Substitutions in a minibinder against a bacterial nuclear transport factor 2 family protein

The target is a bacterial nuclear transport factor 2 family protein, possibly just one domain of it.

Target sequence: MNTNENNNALVIAKAYFEAMANKDIEKLMTLVSDKVTTTSPLGNLEGRESFQNFAEGFARMINKLTLITAFGDNKEAVIVYHSNTIPVPDATVAEYIVVEDNKISSVQVIYDGTPFAAYAATQSKH

Starting binder: NEKIERQFRRLQRMLAEALEEKDYAYAYFVLMTMKGVMRQLGASEEAFEAVRKLMDRLLEILEEERRAQQ

This is the structural model for those sequences.
Amino acid sequence: MNTNENNNALVIAKAYFEAMANKDIEKLMTLVSDKVTTTSPLGNLEGRESFQNFAEGFARMINKLTLITAFGDNKEAVIVYHSNTIPVPDATVAEYIVVEDNKISSVQVIYDGTPFAAYAATQSKH
Amino acid sequence: NEKIERQFRRLQRMLAEALEEKDYAYAYFVLMTMKGVMRQLGASEEAFEAVRKLMDRLLEILEEERRAQQ
């Protein structure tokens, strides 16, 4: 049964979600490449150490992550999950994940910033 | 390099604005991103510890605010 080879990024993305949901940073770091790029609404990060510092901050705020769905193939995947965190108890997050050489090479985190008063103020002034 | 430094200065402005507005949730997200950028800038371990302590304090404040809304 070699059909799972066509979904390698999907398998890795699900493992990524599970590791993050369990706050297992050690496991999470086994899934990412040395050159991983991390993109979010607030900025771009380069490298494994930058990703780790970002992920540690995220892990500290998690109450519960619940996977809604995941799609992907051999090279890329999207996970969509409900995020209950201390700062934002109710959010839907999507993450677009690219895999190269069986490691995550890029993560793009997508969430709605409009609930934040400071963010909303900067958007409306221009 | 210049791109990373510009990103850091932007994040510092965003943090200051978030704190002024008492948007502690957004401040936490900004600090989370800043911590990653600080690694790229070669920031001191003292700077990382200061950021971590502020992030922990913000979580305490946010939890207290939620409890008060019960």

All structures and binding outcomes here were predicted by computation, and none was measured.

Round 1 made R10A, Y28W and E63R in the starting design, the first incumbent (the best design so far). Bottom line: much poorer predicted binding. In the binder's second helix, Tyr28 had hydrogen-bonded to the target's Gly57 backbone and packed against Gly57, Met61 and Pro87. Tryptophan reached target Arg60 but gave up the hydrogen bond and Pro87. Ala10, in the first helix, lost arginine's bond to the target's Leu42 backbone, while Arg63 still met target Ile86. Either lost bond could have mattered.

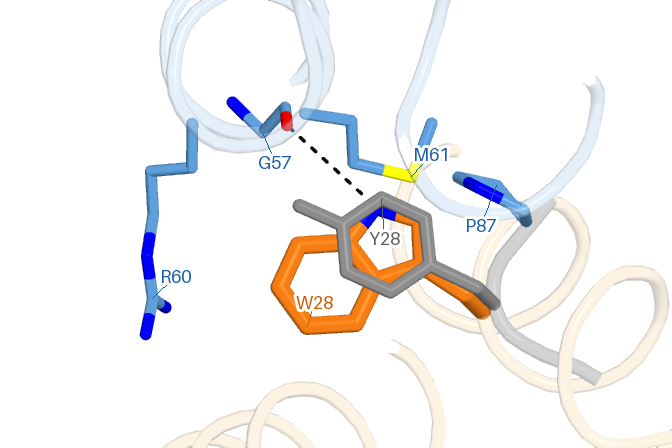
Y28W beside target Gly57, Arg60, Met61 and Pro87, with the old side chain gray, the new one orange and target residues blue. These views use one predicted model apiece and draw its polar contacts as dashes; only those that persist from model to model count as bonds in the text.

Round 2 tried A18K and F29R, a pair predicted to underperform the incumbent badly. Binder Phe29 had sat against target Met61, Pro87, Val88, Tyr111 and Phe116. Arginine only grazed that area, and binder Tyr28 and Leu59 both let go of Pro87. A charge probably suited this greasy patch poorly, though Lys18, which made no lasting contact, may have contributed.

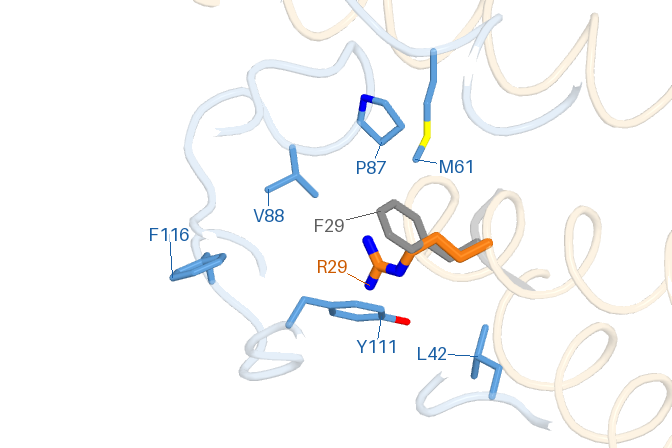
F29R with target Leu42, Met61, Pro87, Val88, Tyr111 and Phe116.

With M14Y, T33I and R66I in round 3, the binder likely ranked alongside the incumbent. Ile33 extended threonine's contact with target Leu42 to Gly43 and Phe54, and Tyr14 settled against target Leu42 and Thr122. In the third helix, Ile66 lost arginine's hydrogen bond to the target's Ile86 backbone. Gains and losses may have cancelled, or none mattered much.

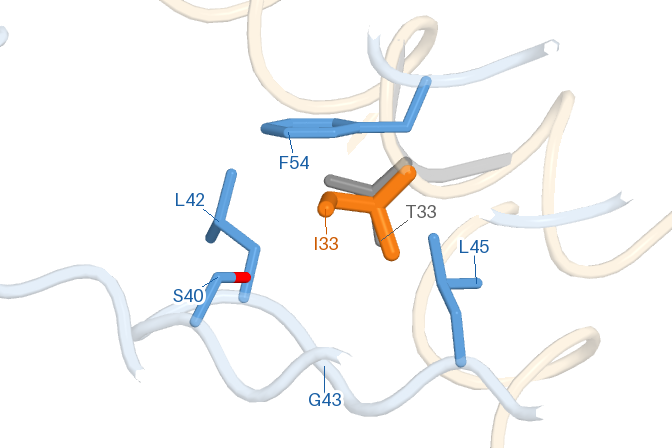
T33I with target Ser40, Leu42, Gly43, Leu45 and Phe54.

In round 4, R10L, A25M and Y28E were predicted to be very harmful to binding. No reliable pose emerged, so only the old contacts offered clues. Methionine may have crowded the spot where binder Ala25 met target Pro87 and Phe116, glutamate put a charge where Tyr28 had covered target Met61, and Leu10 could not make arginine's hydrogen bond.

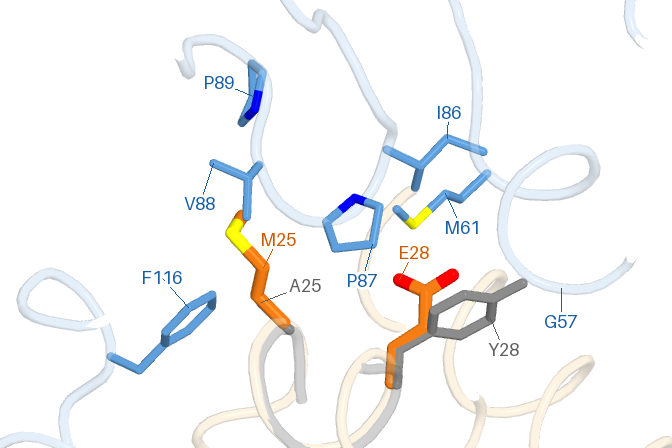
A25M and Y28E laid onto the earlier design's pose, near target Gly57, Met61, Pro87 and Phe116.

Following R10M, L59F and L62Q in round 5, the binder was expected to bind far less tightly. Again the model could not place it with confidence. In the third helix, Leu59 had fitted among target Arg60, Met61, Ile86 and Pro87, with Leu62 also on Pro87. Making one bulkier and the other polar plausibly spoiled that fit, but Arg10 was gone too.

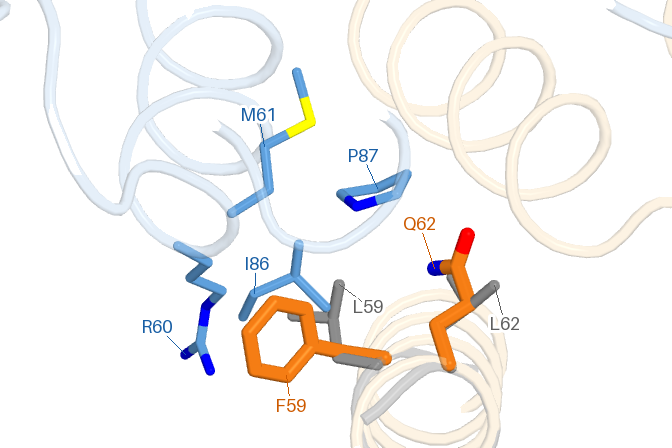
L59F and L62Q laid onto the earlier design's pose, with target Arg60, Met61, Ile86 and Pro87.

The bottom line on Q7N and M55F, in round 6, was much poorer predicted binding. Binder Gln7 had touched target Gly43 and hydrogen-bonded to the Asn44 backbone, which the shorter asparagine hardly reached. Phe55 pressed on target Gly57, while binder Leu59 lost Pro87 and Arg66 lost its bond to Ile86. The larger ring may have shifted the third helix.

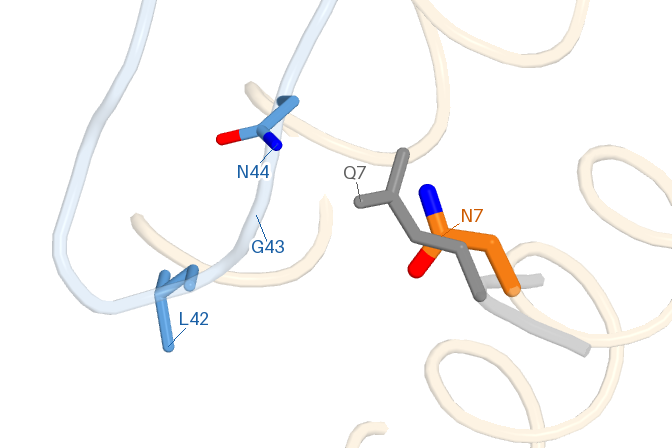
Q7N with target Leu42, Gly43 and Asn44.

Round 7 brought Y26F and L31S, which were predicted to match the incumbent. Phe26 kept tyrosine's packing on target Leu42, Phe116, Ala118 and Tyr119, suggesting that the hydroxyl was dispensable. Binder position 31 had no persistent target contact as either leucine or serine.

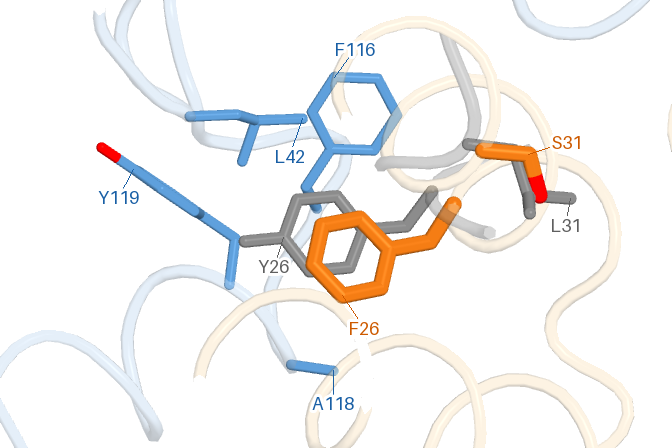
Y26F with target Leu42, Phe116, Ala118 and Tyr119.

With E17A and R52N in round 8, the binder likely ranked above the incumbent, and both substitutions were carried forward. Binder Arg52 had sat close to target Arg60, two positive charges together, whereas neutral Asn52 packed against it. Glu17 had only brushed target Ala118 and Thr122, while Ala17 lay against Tyr119. Less repulsion and a closer nonpolar fit were both plausible reasons, and neither was tested alone.

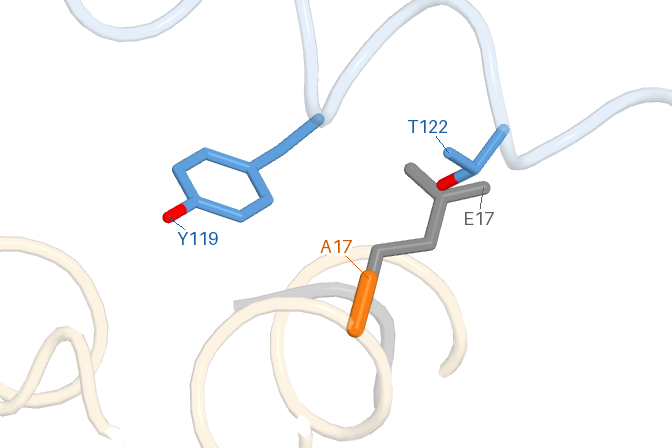
E17A with target Tyr119 and Thr122.

For predicted binding, round 9's F29M and K35A were inconsequential. Met29 kept only target Met61 from phenylalanine's broad patch, so the ring appeared replaceable by a flexible nonpolar chain. Binder Lys35 had paired with target Glu56 but also sat near positive Arg60. Alanine removed both the attraction and the repulsion, perhaps an even trade. Neither substitution was kept from this round.

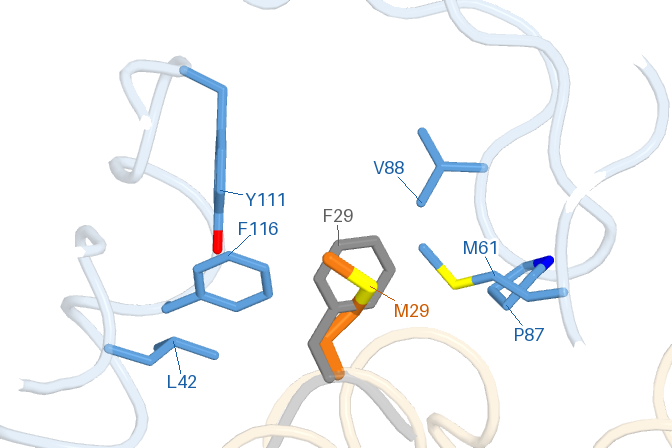
F29M with target Leu42, Met61, Pro87, Val88, Tyr111 and Phe116.

Following R13E, N52D and L59F in round 10, much weaker binding was expected. Glu13 lost arginine's packing on target Gln123 and His126. Asp52 might have been attracted to target Arg60, yet made no stable contact. Phe59 held Arg60, Met61 and Ile86 but lost Pro87, as did binder Tyr28, hinting that the ring disturbed the packing around that proline.

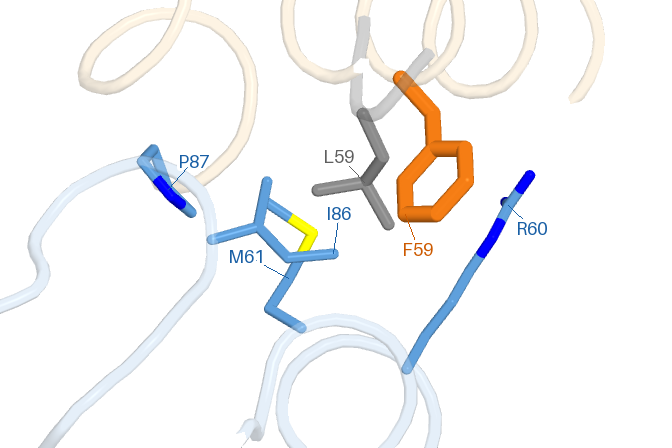
L59F with target Arg60, Met61, Ile86 and Pro87.

Round 11 made R13M and Y28R. Bottom line: far poorer predicted binding, with no trustworthy pose. Arginine at binder position 28 would have replaced the ring on target Gly57, Met61 and Pro87 with a positive charge near Arg60. That was a plausible cause, although Arg13, which had touched target Gln123 and His126, was replaced as well.

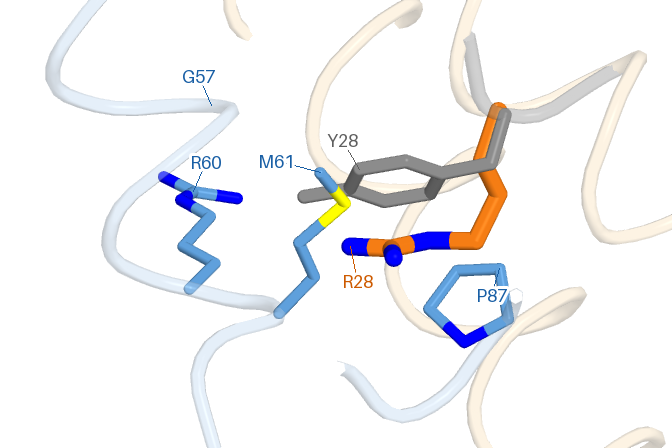
Y28R laid onto the earlier design's pose, with target Gly57, Arg60, Met61 and Pro87.

Round 12's set, F29M, T33Q and R39A, was predicted to outperform the incumbent, and all three were carried forward. Gln33 spread across target Leu42, Gly43 and Leu45, where threonine had touched only Leu42. Ala39 still met target Glu49 and Ser50, and Met29 again held just Met61. Binder Gln40 gained a hydrogen bond to Ser50, and Phe48 reached target Asn53. Since F29M had been part of a neutral pair earlier, the gain may have come from the longer reach at 33 or the reduced bulk at 39.

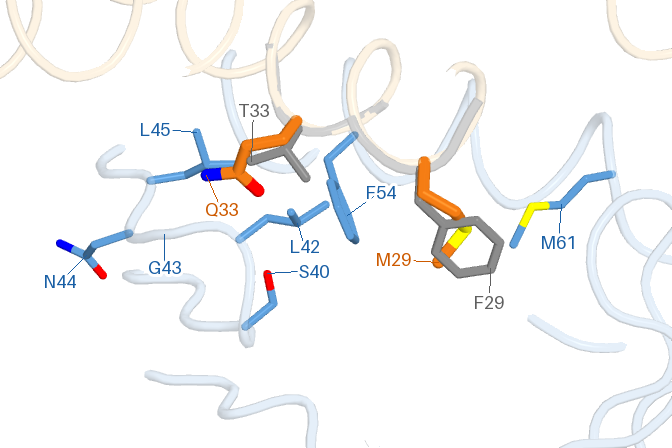
F29M and T33Q with target Leu42, Gly43, Leu45, Phe54 and Met61.

With Q33L, Q40R and L59V in round 13, the binder likely ranked far below the incumbent. Leu33 kept glutamine's contacts and added target Phe54. Arg40 formed a salt bridge with target Glu46 but gave up hydrogen bonds to the Glu46 backbone and Ser50. The shorter Val59 retained only target Ile86. The losses at 40 and 59 looked like the stronger suspects.

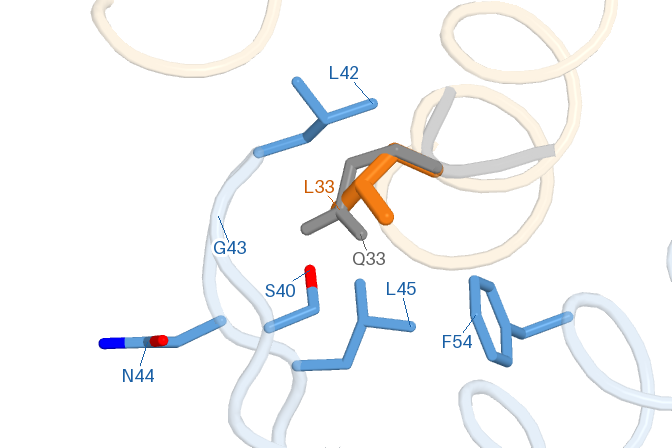
Q33L with target Leu42, Gly43, Leu45 and Phe54.

In round 14, I4A, E21Q and Y26F had no appreciable effect on predicted binding. Binder position 4 stayed clear of the target, Gln21 lay on target Tyr119 as glutamate had, and Phe26 stayed on Phe116 and Tyr119. Neither the charge at 21 nor the hydroxyl at 26 seemed necessary.

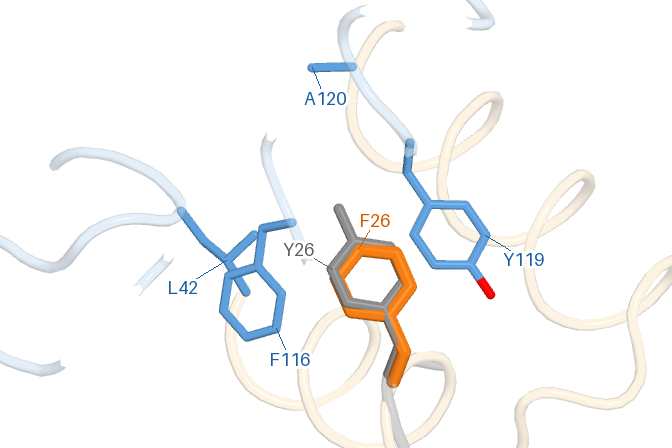
Y26F with target Leu42, Phe116, Tyr119 and Ala120.

Following Y26F and K35A in round 15, the binder was expected to bind about as tightly as the incumbent. This time Phe26 packed on target Leu42 in place of Phe116 and Tyr119, so the ring apparently had more than one acceptable resting place. Ala35 kept target Asn53 and again shed both of lysine's charge interactions.

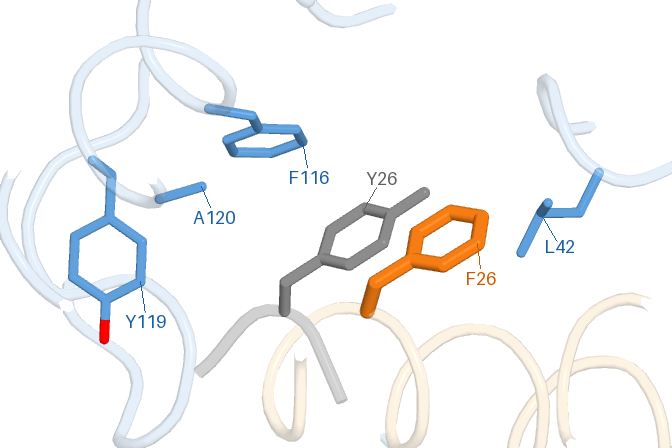
Y26F shown against target Leu42, Phe116, Tyr119 and Ala120.

Round 16 tried M14T, Y28P and Q40L, and the bottom line was poorer predicted binding. Pro28 kept only target Pro87, and proline also tends to strain a helix. Leu40 packed on target Leu45 and Ser50 but could not make glutamine's hydrogen bonds, and binder Gly36 lost its backbone bond to Ser50. Thr14 left target Gln123. The contacts did not explain why this drop was milder than in the other rounds that replaced Tyr28.

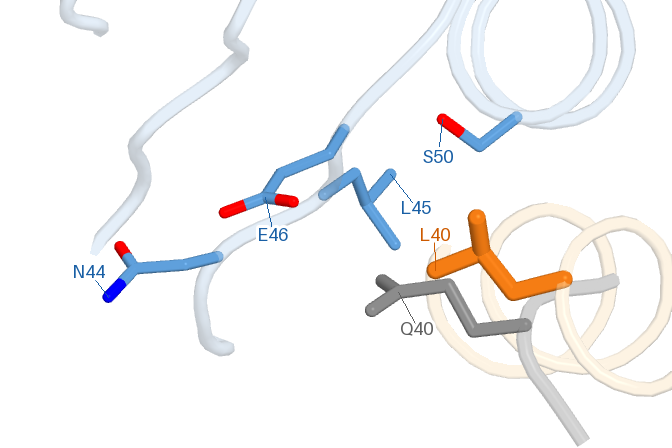
Q40L with target Asn44, Leu45, Glu46 and Ser50.

Round 17's pair, A18Y and D56Q, was predicted to stand level with the incumbent. Tyr18 added target Phe116 to alanine's contact with Tyr119, while binder Asp23 and Tyr26 lost their packing on Tyr119. Gln56 gave up aspartate's salt bridge to target Arg60. Either the bridge was worth little or the new aromatic packing made up for it.

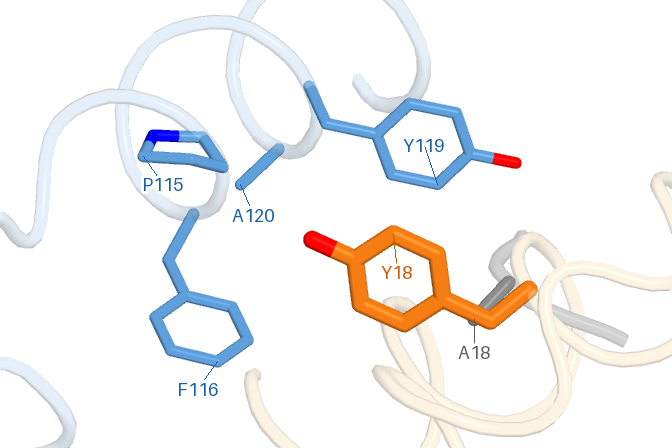
A18Y with target Pro115, Phe116, Tyr119 and Ala120.

With F48L, L59N and R66P in round 18, the binder likely ranked far below the incumbent. Polar Asn59 held only target Ile86, leaving Arg60, Met61 and Pro87. Leu48 scarcely reached target Asn53, and Pro66 lost arginine's contact with target Pro89. Poor filling at 59 fitted the earlier rounds, though all three substitutions lay in the third helix and could have unsettled it together.

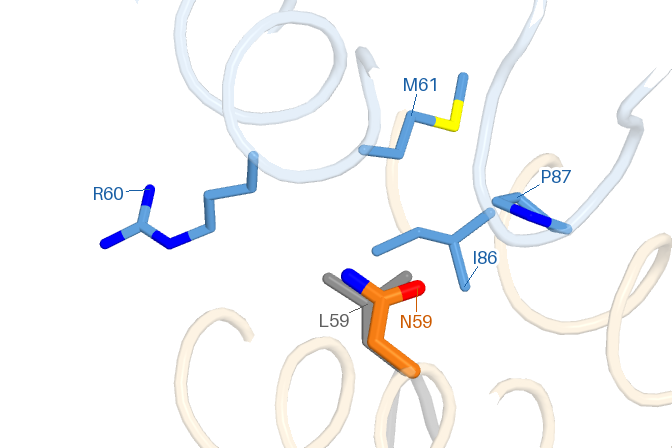
L59N with target Arg60, Met61, Ile86 and Pro87.

In round 19, V30H, Q33N and L59F were predicted to harm binding severely. Asn33 hydrogen-bonded to the target's Leu42 backbone but no longer reached Gly43 or Leu45, and binder Arg10 lost its own bond to Leu42. His30 made no lasting contact where valine had grazed Leu42. Phe59 lost target Met61 and Pro87, and binder Tyr28 once more came off Pro87, again suggesting that the ring fitted badly.

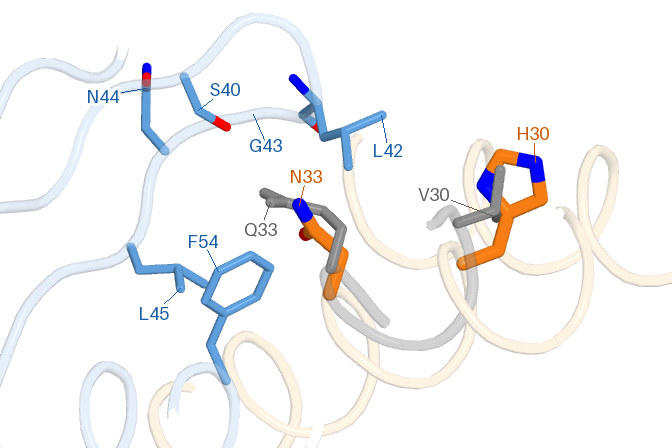
Q33N and V30H with target Leu42, Gly43, Leu45 and Phe54.

The best design overall was the one from round 12, carrying E17A, F29M, T33Q, R39A and R52N. It was predicted to bind far better than the start, with a confidently modelled interface.

Final binder: NEKIERQFRRLQRMLAAALEEKDYAYAYMVLMQMKGVMAQLGASEEAFEAVNKLMDRLLEILEEERRAQQ

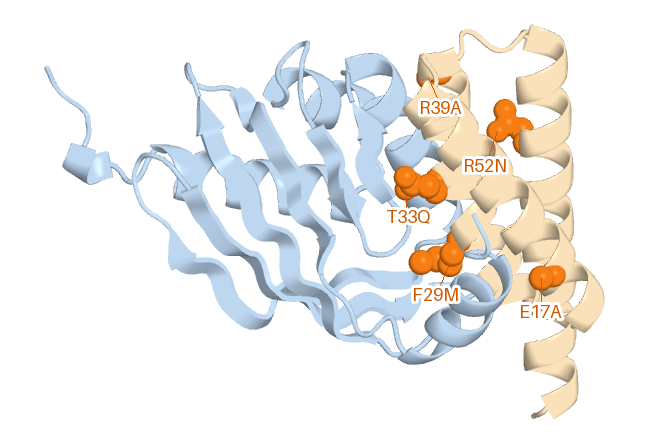
The whole final complex, with the target pale blue, the binder pale orange and the side chains that differ from the start as orange spheres.

The predictions favored a close, mostly nonpolar fit over the target's Gly57, Met61, Ile86 and Pro87. Binder Tyr28 supplied a ring and a hydrogen bond there, and Leu59 a medium-sized aliphatic chain. Every variant that replaced either fared worse, although always alongside other substitutions. Position 29 accepted phenylalanine or methionine, and Met32, never varied, covered target Phe54, Gly57, Phe58 and Met61.

Around the target's Leu42 to Ser50 stretch, the favored design had glutamine at binder position 33 for reach, Gln40 for hydrogen bonds to Glu46 and Ser50, and a small Ala39. Gln7 and Arg10 bonded to the target backbone, and Arg13 met target Gln123. Designs that replaced any of these last three did badly, though none was changed alone. Near target Arg60 the predictions favored neutral Asn52, and on target Tyr119 a small Ala17. Binder positions 4, 18, 21, 26, 31, 35 and 56 appeared more forgiving.

On this evidence, the things to avoid were charge at binder positions 28 and 29, a larger, smaller or polar residue at 59, and changes that pulled Tyr28 or Leu59 away from the target's Pro87.